# Substitutions in an antibody Fv against a DUF3860 domain-containing protein

The target was a DUF3860 domain-containing protein from a Nitrosopumilales archaeon.

Target sequence: MANDKTADIQARIETLLKGEPLKSYSKEEIIDKLSDSYPNMEVERMLGEMEVSSSMTNSQSHVDSTCRGGTVYFQWR

Starting Fv, numbered sequentially along each chain (H: heavy, L: light; target residues carry no prefix): VH: EVQLQQSGPELVKPGASVKMSCKASGYTFTDYGMHWVKQKPGQGLEWIGYISLPEDDTKYNEKFKGKATLTSDKSSSTAYMELSSLTSEDSAVYYCARFSGSRYWGQGTLVTVSA VL: DIVMTQSPATLSVTPGDRVSLSCRASQSVSTFLHWYRQKSHESPRLLIKYATSLASGIPSRFSGSGSGSDFTLSINSVEPEDVGVYYCQNNLDQTYTFGSGTKLEIK

Folding the sequences together gives this model.
């Protein structure tokens, strides 16, 4: 089941972040926002992948992630 | 202030259908899906299904497939549930609810199925 | 189908008691577990989301713990206003299942 649906989830997360580029979203907020469209486990898995990608040296990702007080946040850059 | 205002009580005959409404205010209606929950008198909560917005995609508890039909009217910020082929087992309070972001519940619609 | 089993069915307590309510899922639901309280003649109200996150406006005497298949709602000092029925709910895979409920009563 990791096919078009997986790519679709990433695009929806990016659309959410791009729509409010000055807002940092917690992982929980993103899961909440997408829970009526996608399985929560799949969204959580995608966020983990995006967190790793965004932290790589010389990343060209438009998604920035930070960890504050044990909570991971995502923002469009 | 977020509110989910449901339509009034319904008294209906077996075999008929009923359509109830849930009007949302205080937030952008199309940003969140709408869920429906059944509660028979003195009993627990039973999830019926949801309609995701703005797409109008639906997902139902298997138990309610063919019984419940979920729709929306985006221009009036209103979600609807229609129950078909009513029997006494359908007598209950029906809630609409938003289960994402902050979570909100309507006040419930009492449906009584009586000959 | 995921079955959510709550225990005890009824809990009678004295104001000030520390109480714990249990919710067990028939399979892992990760942290996708939420707690509601329903007072008599009212709609349910969210208390805890995602197993441990306190909902806005809910007193800090409420807390949640657990992950996977075993979850606990704790009230560290019960107040008379806490009377009601408590339900757990999971939303693992776009389906939503409620537990059977625990009725909290004051002696």
């Amino acid at each position: 089941m990791a096919n078009d649906k997986t790519a679709d989830i990433q695009a929806r997360i990016e659309t959410l972040l791009k729509g409010e580029p000055l807002k940092s979203y917690s992982k929980e907020e993103i899961i909440d926002k997408l829970s009526d469209s996608y399985p929560n486990m799949e969204v959580e898995r995608m966020l983990g992948e995006m967190e790793v990608s965004s932290s790589m040296t010389n990343s060209q990702s438009h998604v920035d992630s930070t960890c504050r007080g044990g909570t991971v946040y995502f923002q469009w850059r | 202030e977020v509110q989910l205002q449901q339509s009034g009580p319904e008294l209906v005959k077996p075999g008929a259908s009923v359509k109830m409404s849930c009007k949302a205010s205080g937030y952008t209606f199309t940003d969140y899906g709408m869920h429906w929950v059944k509660q028979k008198p003195g009993q627990g909560l039973e999830w019926i299904g949801y309609i995701s917005l703005p797409e109008d995609d639906t997902k139902y508890n298997e138990k309610f497939k063919g019984k419940a039909t979920l729709t929306s009217d985006k221009s009036s910020s209103t979600a609807y549930m229609e129950l078909s082929s009513l029997t006494s087992e359908d007598s209950a309070v029906y809630y609409c609810a938003r289960f994402s972001g902050s979570r909100y519940w309507g006040q419930g619609t009492l449906v009584t199925v009586s000959a | 189908d995921i079955v959510m089993t709550q225990s005890p069915a009824t809990l009678s307590v004295t104001p000030g008691d520390r109480v714990s309510l249990s919710c067990r899922a028939s399979q892992s639901v990760s942290t996708f577990l939420h707690w509601y309280r329903q007072k008599s003649h009212e709609s349910p109200r969210l208390l805890i989301k995602y197993a441990t996150s306190l909902a806005s406006g809910i007193p800090s005497r409420f807390s949640g713990s657990g992950s996977g298949s075993d979850f606990t709602l704790s009230i560290n000092s019960v107040e008379p206003e806490d009377v009601g029925v408590y339900y757990c709910q999971n939303n693992l895979d776009q389906t939503y299942t409620f537990g059977s409920g625990t009725k909290l009563e004051i002696k």

All structures and effects on binding were computed predictions, not measurements.

## Step 1: H:S52R + L:F32Y

The binder with H:S52R + L:F32Y was predicted to bind less avidly than the incumbent, the best design so far. H:S52, in CDR-H2, had grazed D36, while L:F32, in CDR-L1, had rested against I31, N40, M41 and E44. The variant could not be placed reliably, so its contacts offered no explanation.

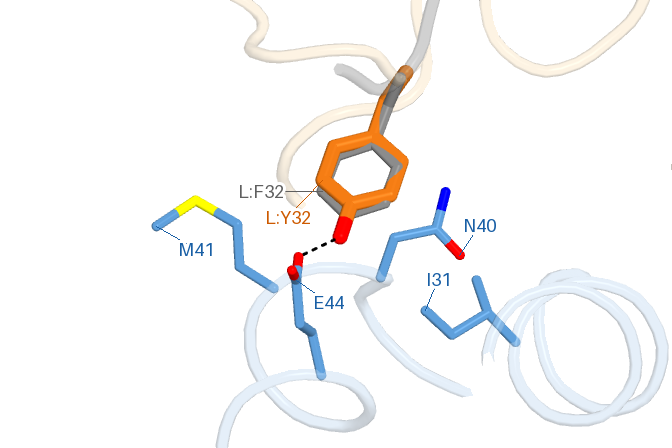
L:F32Y near I31, N40, M41 and E44, with the old side chain gray, the new one orange and target residues blue. Throughout, dashed lines are the polar contacts of just the one model drawn; the text counts only contacts that most of the models share.

## Step 2: H:S52K + L:S53N

The computed verdict on H:S52K + L:S53N was that it destabilized binding. H:K52 lay against S37 without forming a salt bridge to D36, and L:N53, in CDR-L2, kept the serine's hydrogen bond to E28. Burying an unpaired charge may have been costly, though either substitution could have been responsible.

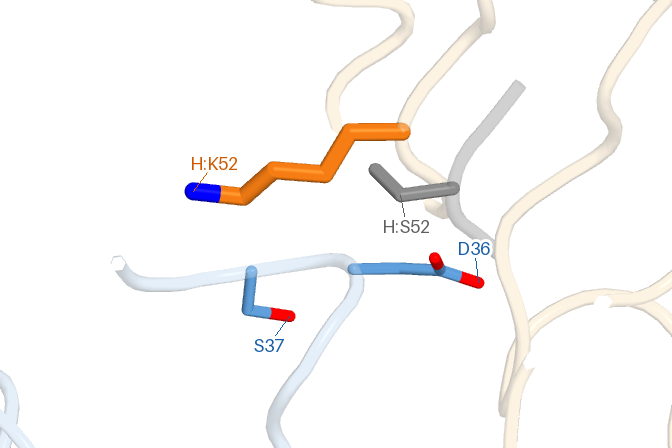
H:S52K with D36 and S37.

## Step 3: L:F32L

In terms of predicted binding, L:F32L was a setback. Leucine still met I31 and N40 but no longer reached M41 or E44, and L:N91 lost a hydrogen bond to N40. The broad aromatic ring apparently covered this patch better than a smaller, branched side chain.

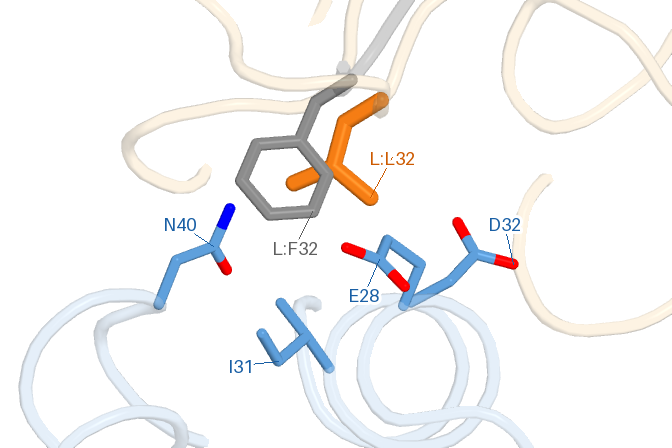
L:F32L with E28, I31, D32 and N40, the old binder laid onto the new pose.

## Step 4: H:L53P + L:Q94I

Introducing H:L53P + L:Q94I loosened the modelled binding. Neither residue at H:53 made lasting contact with the target. L:Q94, in CDR-L3, had hydrogen-bonded to the S37 backbone and leaned on Y38 and P39, whereas isoleucine only brushed S35, S37 and P39. L:L92 gained a backbone bond to M41, but H:Y32 left K33. Losing the glutamine's polar tip was a plausible cause, although proline might also have strained CDR-H2.

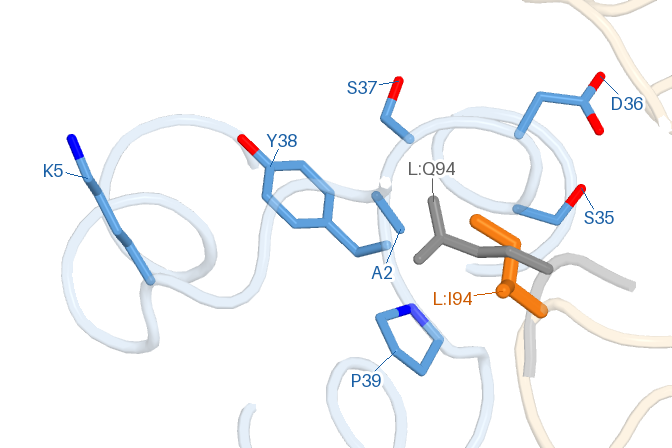
L:Q94I beside the target stretch from S35 to P39.

## Step 5: L:Y50F + L:N91L

Adding L:Y50F + L:N91L was expected to make binding much weaker. L:Y50, in CDR-L2, had covered E28, I31 and D32 and hydrogen-bonded to D32. L:N91, in CDR-L3, had bonded to N40 through both backbone and side chain. Neither replacement side chain could hydrogen-bond, which may explain why no dependable pose emerged.

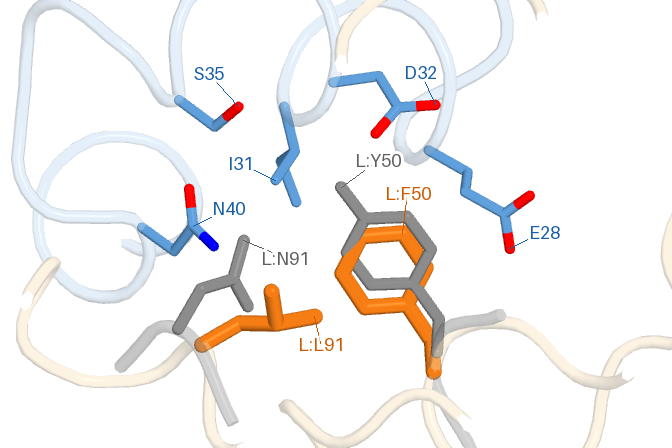
L:Y50F + L:N91L with E28, I31, D32, S35 and N40, the variant laid onto the earlier design's pose.

## Step 6: H:S100Q

The H:S100Q variant's affinity was estimated to be higher than the incumbent's. This CDR-H3 serine had only skimmed D32, S35 and D36. Glutamine hydrogen-bonded to the backbone of D32 and K33 and nestled against D36, suggesting that its length let it reach the carbonyls at the helix end. L:S30 also gained a hydrogen bond to E44, while H:Y32 lost contact with K33 and H:G33 lost its backbone bond to D36. The variant became the incumbent.

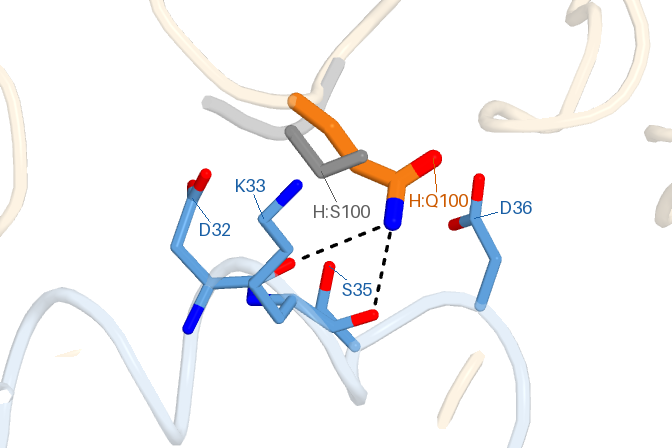
H:S100Q with D32, K33, S35 and D36.

## Step 7: H:R103Y + L:S53T

With H:R103Y + L:S53T, the binder was predicted to bind more avidly, and both substitutions were kept. At H:103, in CDR-H3, a salt bridge to D32 gave way to a glancing tyrosine contact. L:T53 retained the hydrogen bond to E28 and added packing there, plausibly through its extra methyl group. The H:G33 bond to D36 returned. Neither substitution could be credited alone, but the salt bridge was evidently dispensable.

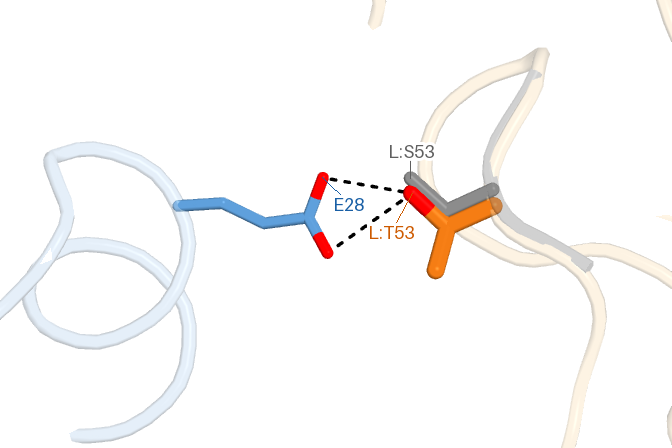
L:S53T with E28.

## Step 8: L:S30R + L:D93N

L:S30R + L:D93N was computed to be about neutral for binding and was not retained. In CDR-L1, L:R30 replaced the serine's hydrogen bond to E44 with a salt bridge and lay against M41. In CDR-L3, L:N93 grazed P39, as the aspartate had, and also M41. The new ion pair may only have repaid the cost of desolvating and ordering the arginine.

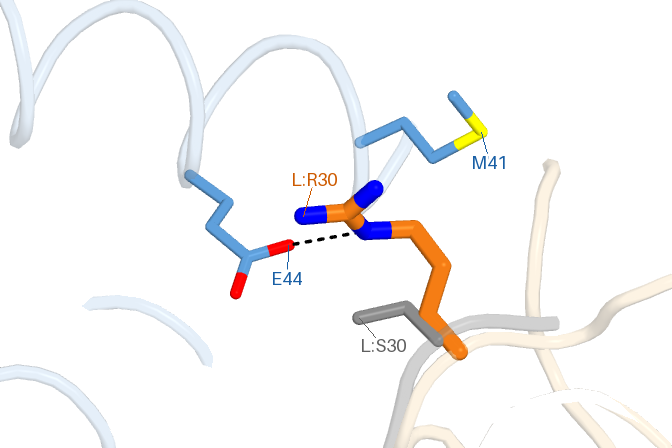
L:S30R with M41 and E44.

## Step 9: H:G101E

For predicted binding, H:G101E was a large loss. The glutamate preserved this CDR-H3 position's backbone bond to D32 and added a salt bridge to K33, while H:G33 lost its bond to D36. These contacts hardly explained so large a drop. Possibly the loop needed glycine's flexibility, or the new carboxylate sat too near the acidic D32.

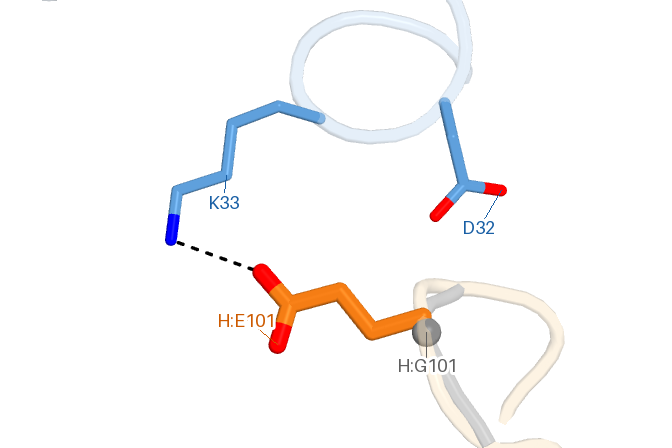
H:G101E with D32 and K33.

## Step 10: L:F32Y + L:D93N

With L:F32Y + L:D93N introduced, the prediction was looser binding. L:Y32 packed against I31, N40 and M41 and hydrogen-bonded to E44 and the N40 backbone, while L:N93 stayed marginal at P39. However, the bonds from L:S30 to E44 and H:G33 to D36 disappeared. The hydroxyl may have displaced an existing partner of E44 for no net gain.

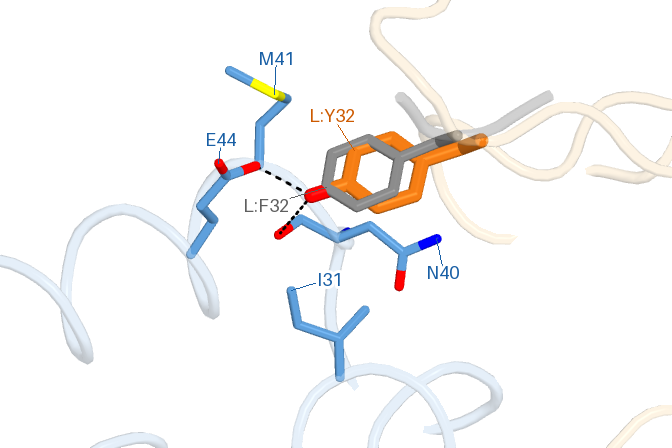
L:F32Y with I31, N40, M41 and E44.

## Step 11: H:Q100N + L:Y96N

Adding H:Q100N + L:Y96N was expected to weaken binding sharply. The shorter H:N100 touched D32 and bonded to D36, but gave up the glutamine's bonds to the helix backbone. In CDR-L3, L:Y96 had hydrogen-bonded to D36, whereas asparagine made no persistent contact. L:S30 also lost E44. Both replacements were polar, so insufficient reach seemed the likely problem.

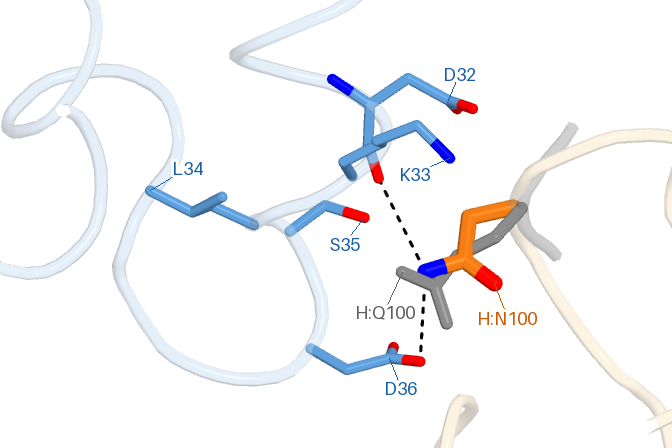
H:Q100N beside the target stretch from D32 to D36.

## Step 12: H:Y103R + L:Y50F

The affinity of the H:Y103R + L:Y50F variant was estimated to be far below the incumbent's, and no trustworthy pose was found. H:Y103 had only grazed D32, and arginine there had been compatible with the starting pose. Suspicion therefore fell on removing the L:Y50 hydroxyl that bonded to D32, as in step 5, although that substitution was never tested alone.

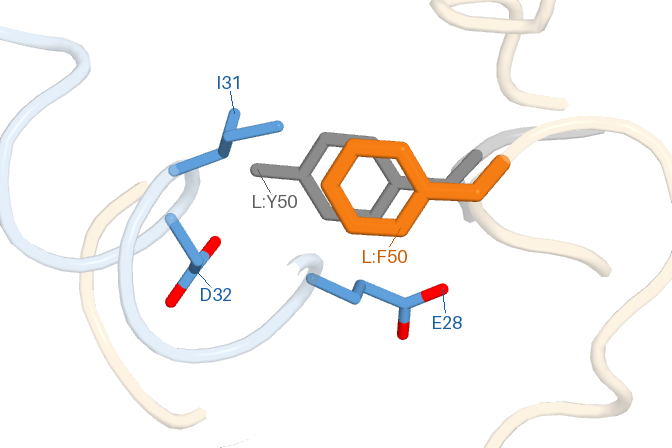
L:Y50F with E28, I31 and D32, the variant laid onto the earlier design's pose.

## Step 13: H:S52N + L:L92R

The binder carrying H:S52N + L:L92R was predicted to bind more avidly and became the incumbent. Where serine had scarcely reached D36, H:N52 packed against it and hydrogen-bonded to its backbone and to S37. In CDR-L3, L:R92 kept the leucine's backbone bonds to N40 and M41 and its packing on M41. L:Y50 regained I31, while H:G33 lost its D36 bond. The new contacts pointed to the asparagine, whose compact amide may have fitted better than arginine or lysine, but the pairing left this unproven.

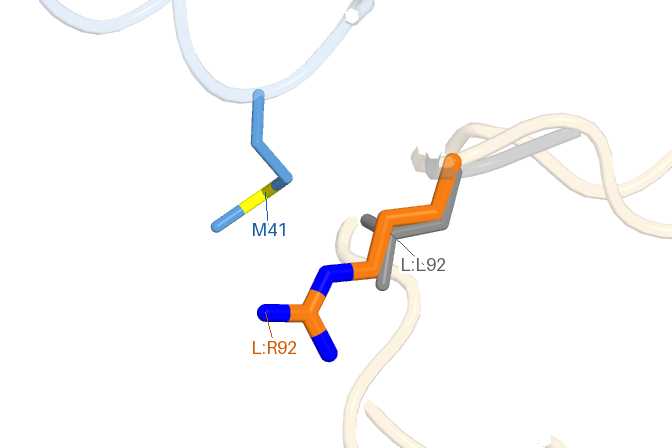
L:L92R with M41.

## Step 14: H:G101E + L:D93N

The modelled effect of H:G101E + L:D93N on binding was destabilizing. H:E101 again kept the backbone bond to D32 and paired with K33, and L:N93 settled more closely on P39. The contacts did not account for the loss, but step 9 implicated the glutamate.

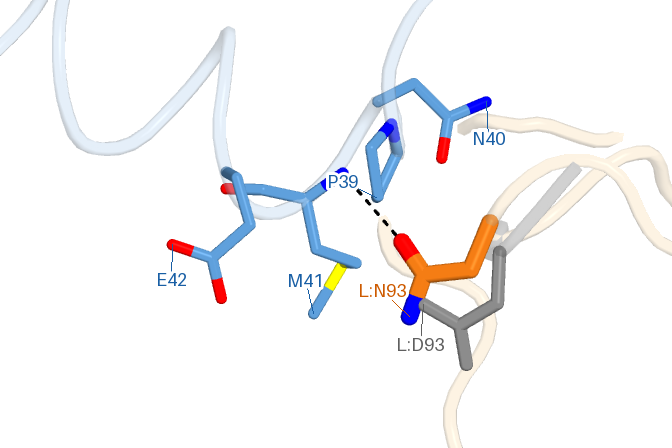
L:D93N with P39, N40, M41 and E42.

## Step 15: L:F32Y + L:D93N

In terms of predicted binding, L:F32Y + L:D93N was a step backward from this incumbent too. L:Y32 again bonded to E44 and the N40 backbone, and L:N93 only brushed P39. Meanwhile L:S30 lost E44, L:Y50 lost I31, and L:R92 lost its backbone bond to M41. Since L:D93N had been part of a neutral pair in step 8, the tyrosine's disturbance of its neighbors seemed the likelier cause.

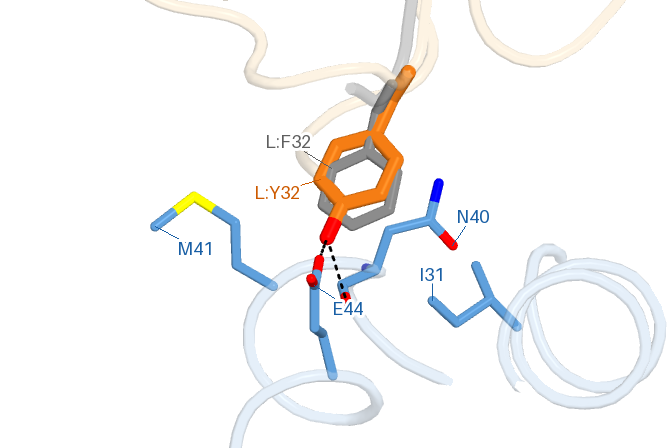
L:F32Y with I31, N40, M41 and E44.

## Step 16: L:F32L + L:N91F

Introducing L:F32L + L:N91F gave much looser predicted binding and no credible pose. Leucine had already been unfavorable at L:32, and phenylalanine at L:91 removed the amide that bonded to N40. Together they probably undermined the fit around N40 from both positions.

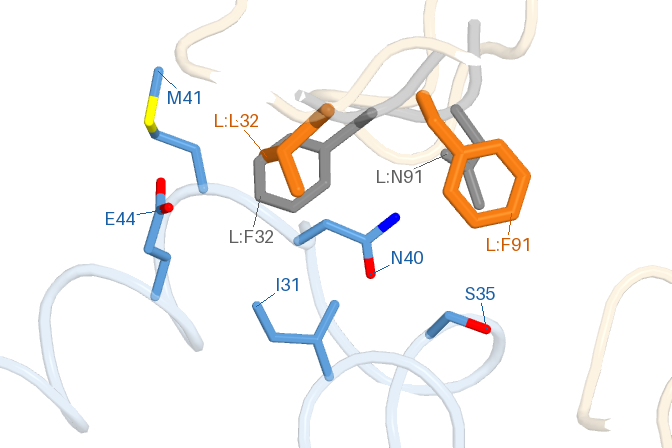
L:F32L + L:N91F with I31, S35, N40, M41 and E44.

## The final design and the target's preferences

The best design came from step 13 and carried H:S52N + H:S100Q + H:R103Y + L:S53T + L:L92R. Its interface was modelled with confidence, and it was predicted to bind far better than the starting Fv.

Final sequence: VH: EVQLQQSGPELVKPGASVKMSCKASGYTFTDYGMHWVKQKPGQGLEWIGYINLPEDDTKYNEKFKGKATLTSDKSSSTAYMELSSLTSEDSAVYYCARFQGSYYWGQGTLVTVSA VL: DIVMTQSPATLSVTPGDRVSLSCRASQSVSTFLHWYRQKSHESPRLLIKYATTLASGIPSRFSGSGSGSDFTLSINSVEPEDVGVYYCQNNRDQTYTFGSGTKLEIK

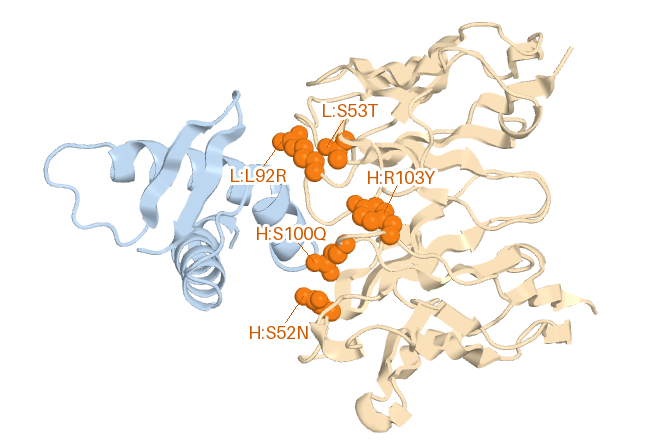
The whole final complex, with the target pale blue, the binder pale orange and side chains that differ from the start as orange spheres.

The predictions favored neutral hydrogen-bonding side chains of the right length around the loop from D36 to P39. H:H35, H:Y50, H:N52 and L:Y96 converged on D36, while L:Q94 held the S37 backbone and lay against Y38 and P39. Along the preceding helix, they favored a long amide at H:100 for the D32 and K33 backbone, glycine at H:101, tyrosine at L:50 for D32, and a small hydroxyl-bearing residue at L:53 for E28.

Around I31, N40, M41 and E44, the preference was for phenylalanine at L:32 and an amide at L:91, with L:S30 bonding to E44. L:92 held N40 and M41 through its backbone and accepted either leucine or arginine.

The predictions argued against shrinking L:F32 and against glutamate at H:101. Less certainly, because these came in pairs, they disfavored tyrosine at L:32, long cations at H:52, shortening H:Q100 or L:Y96, and stripping polar groups from L:Y50, L:N91 or L:Q94. Although the target surface was acidic, no variant with an added salt bridge improved predicted binding, and the final interface had none.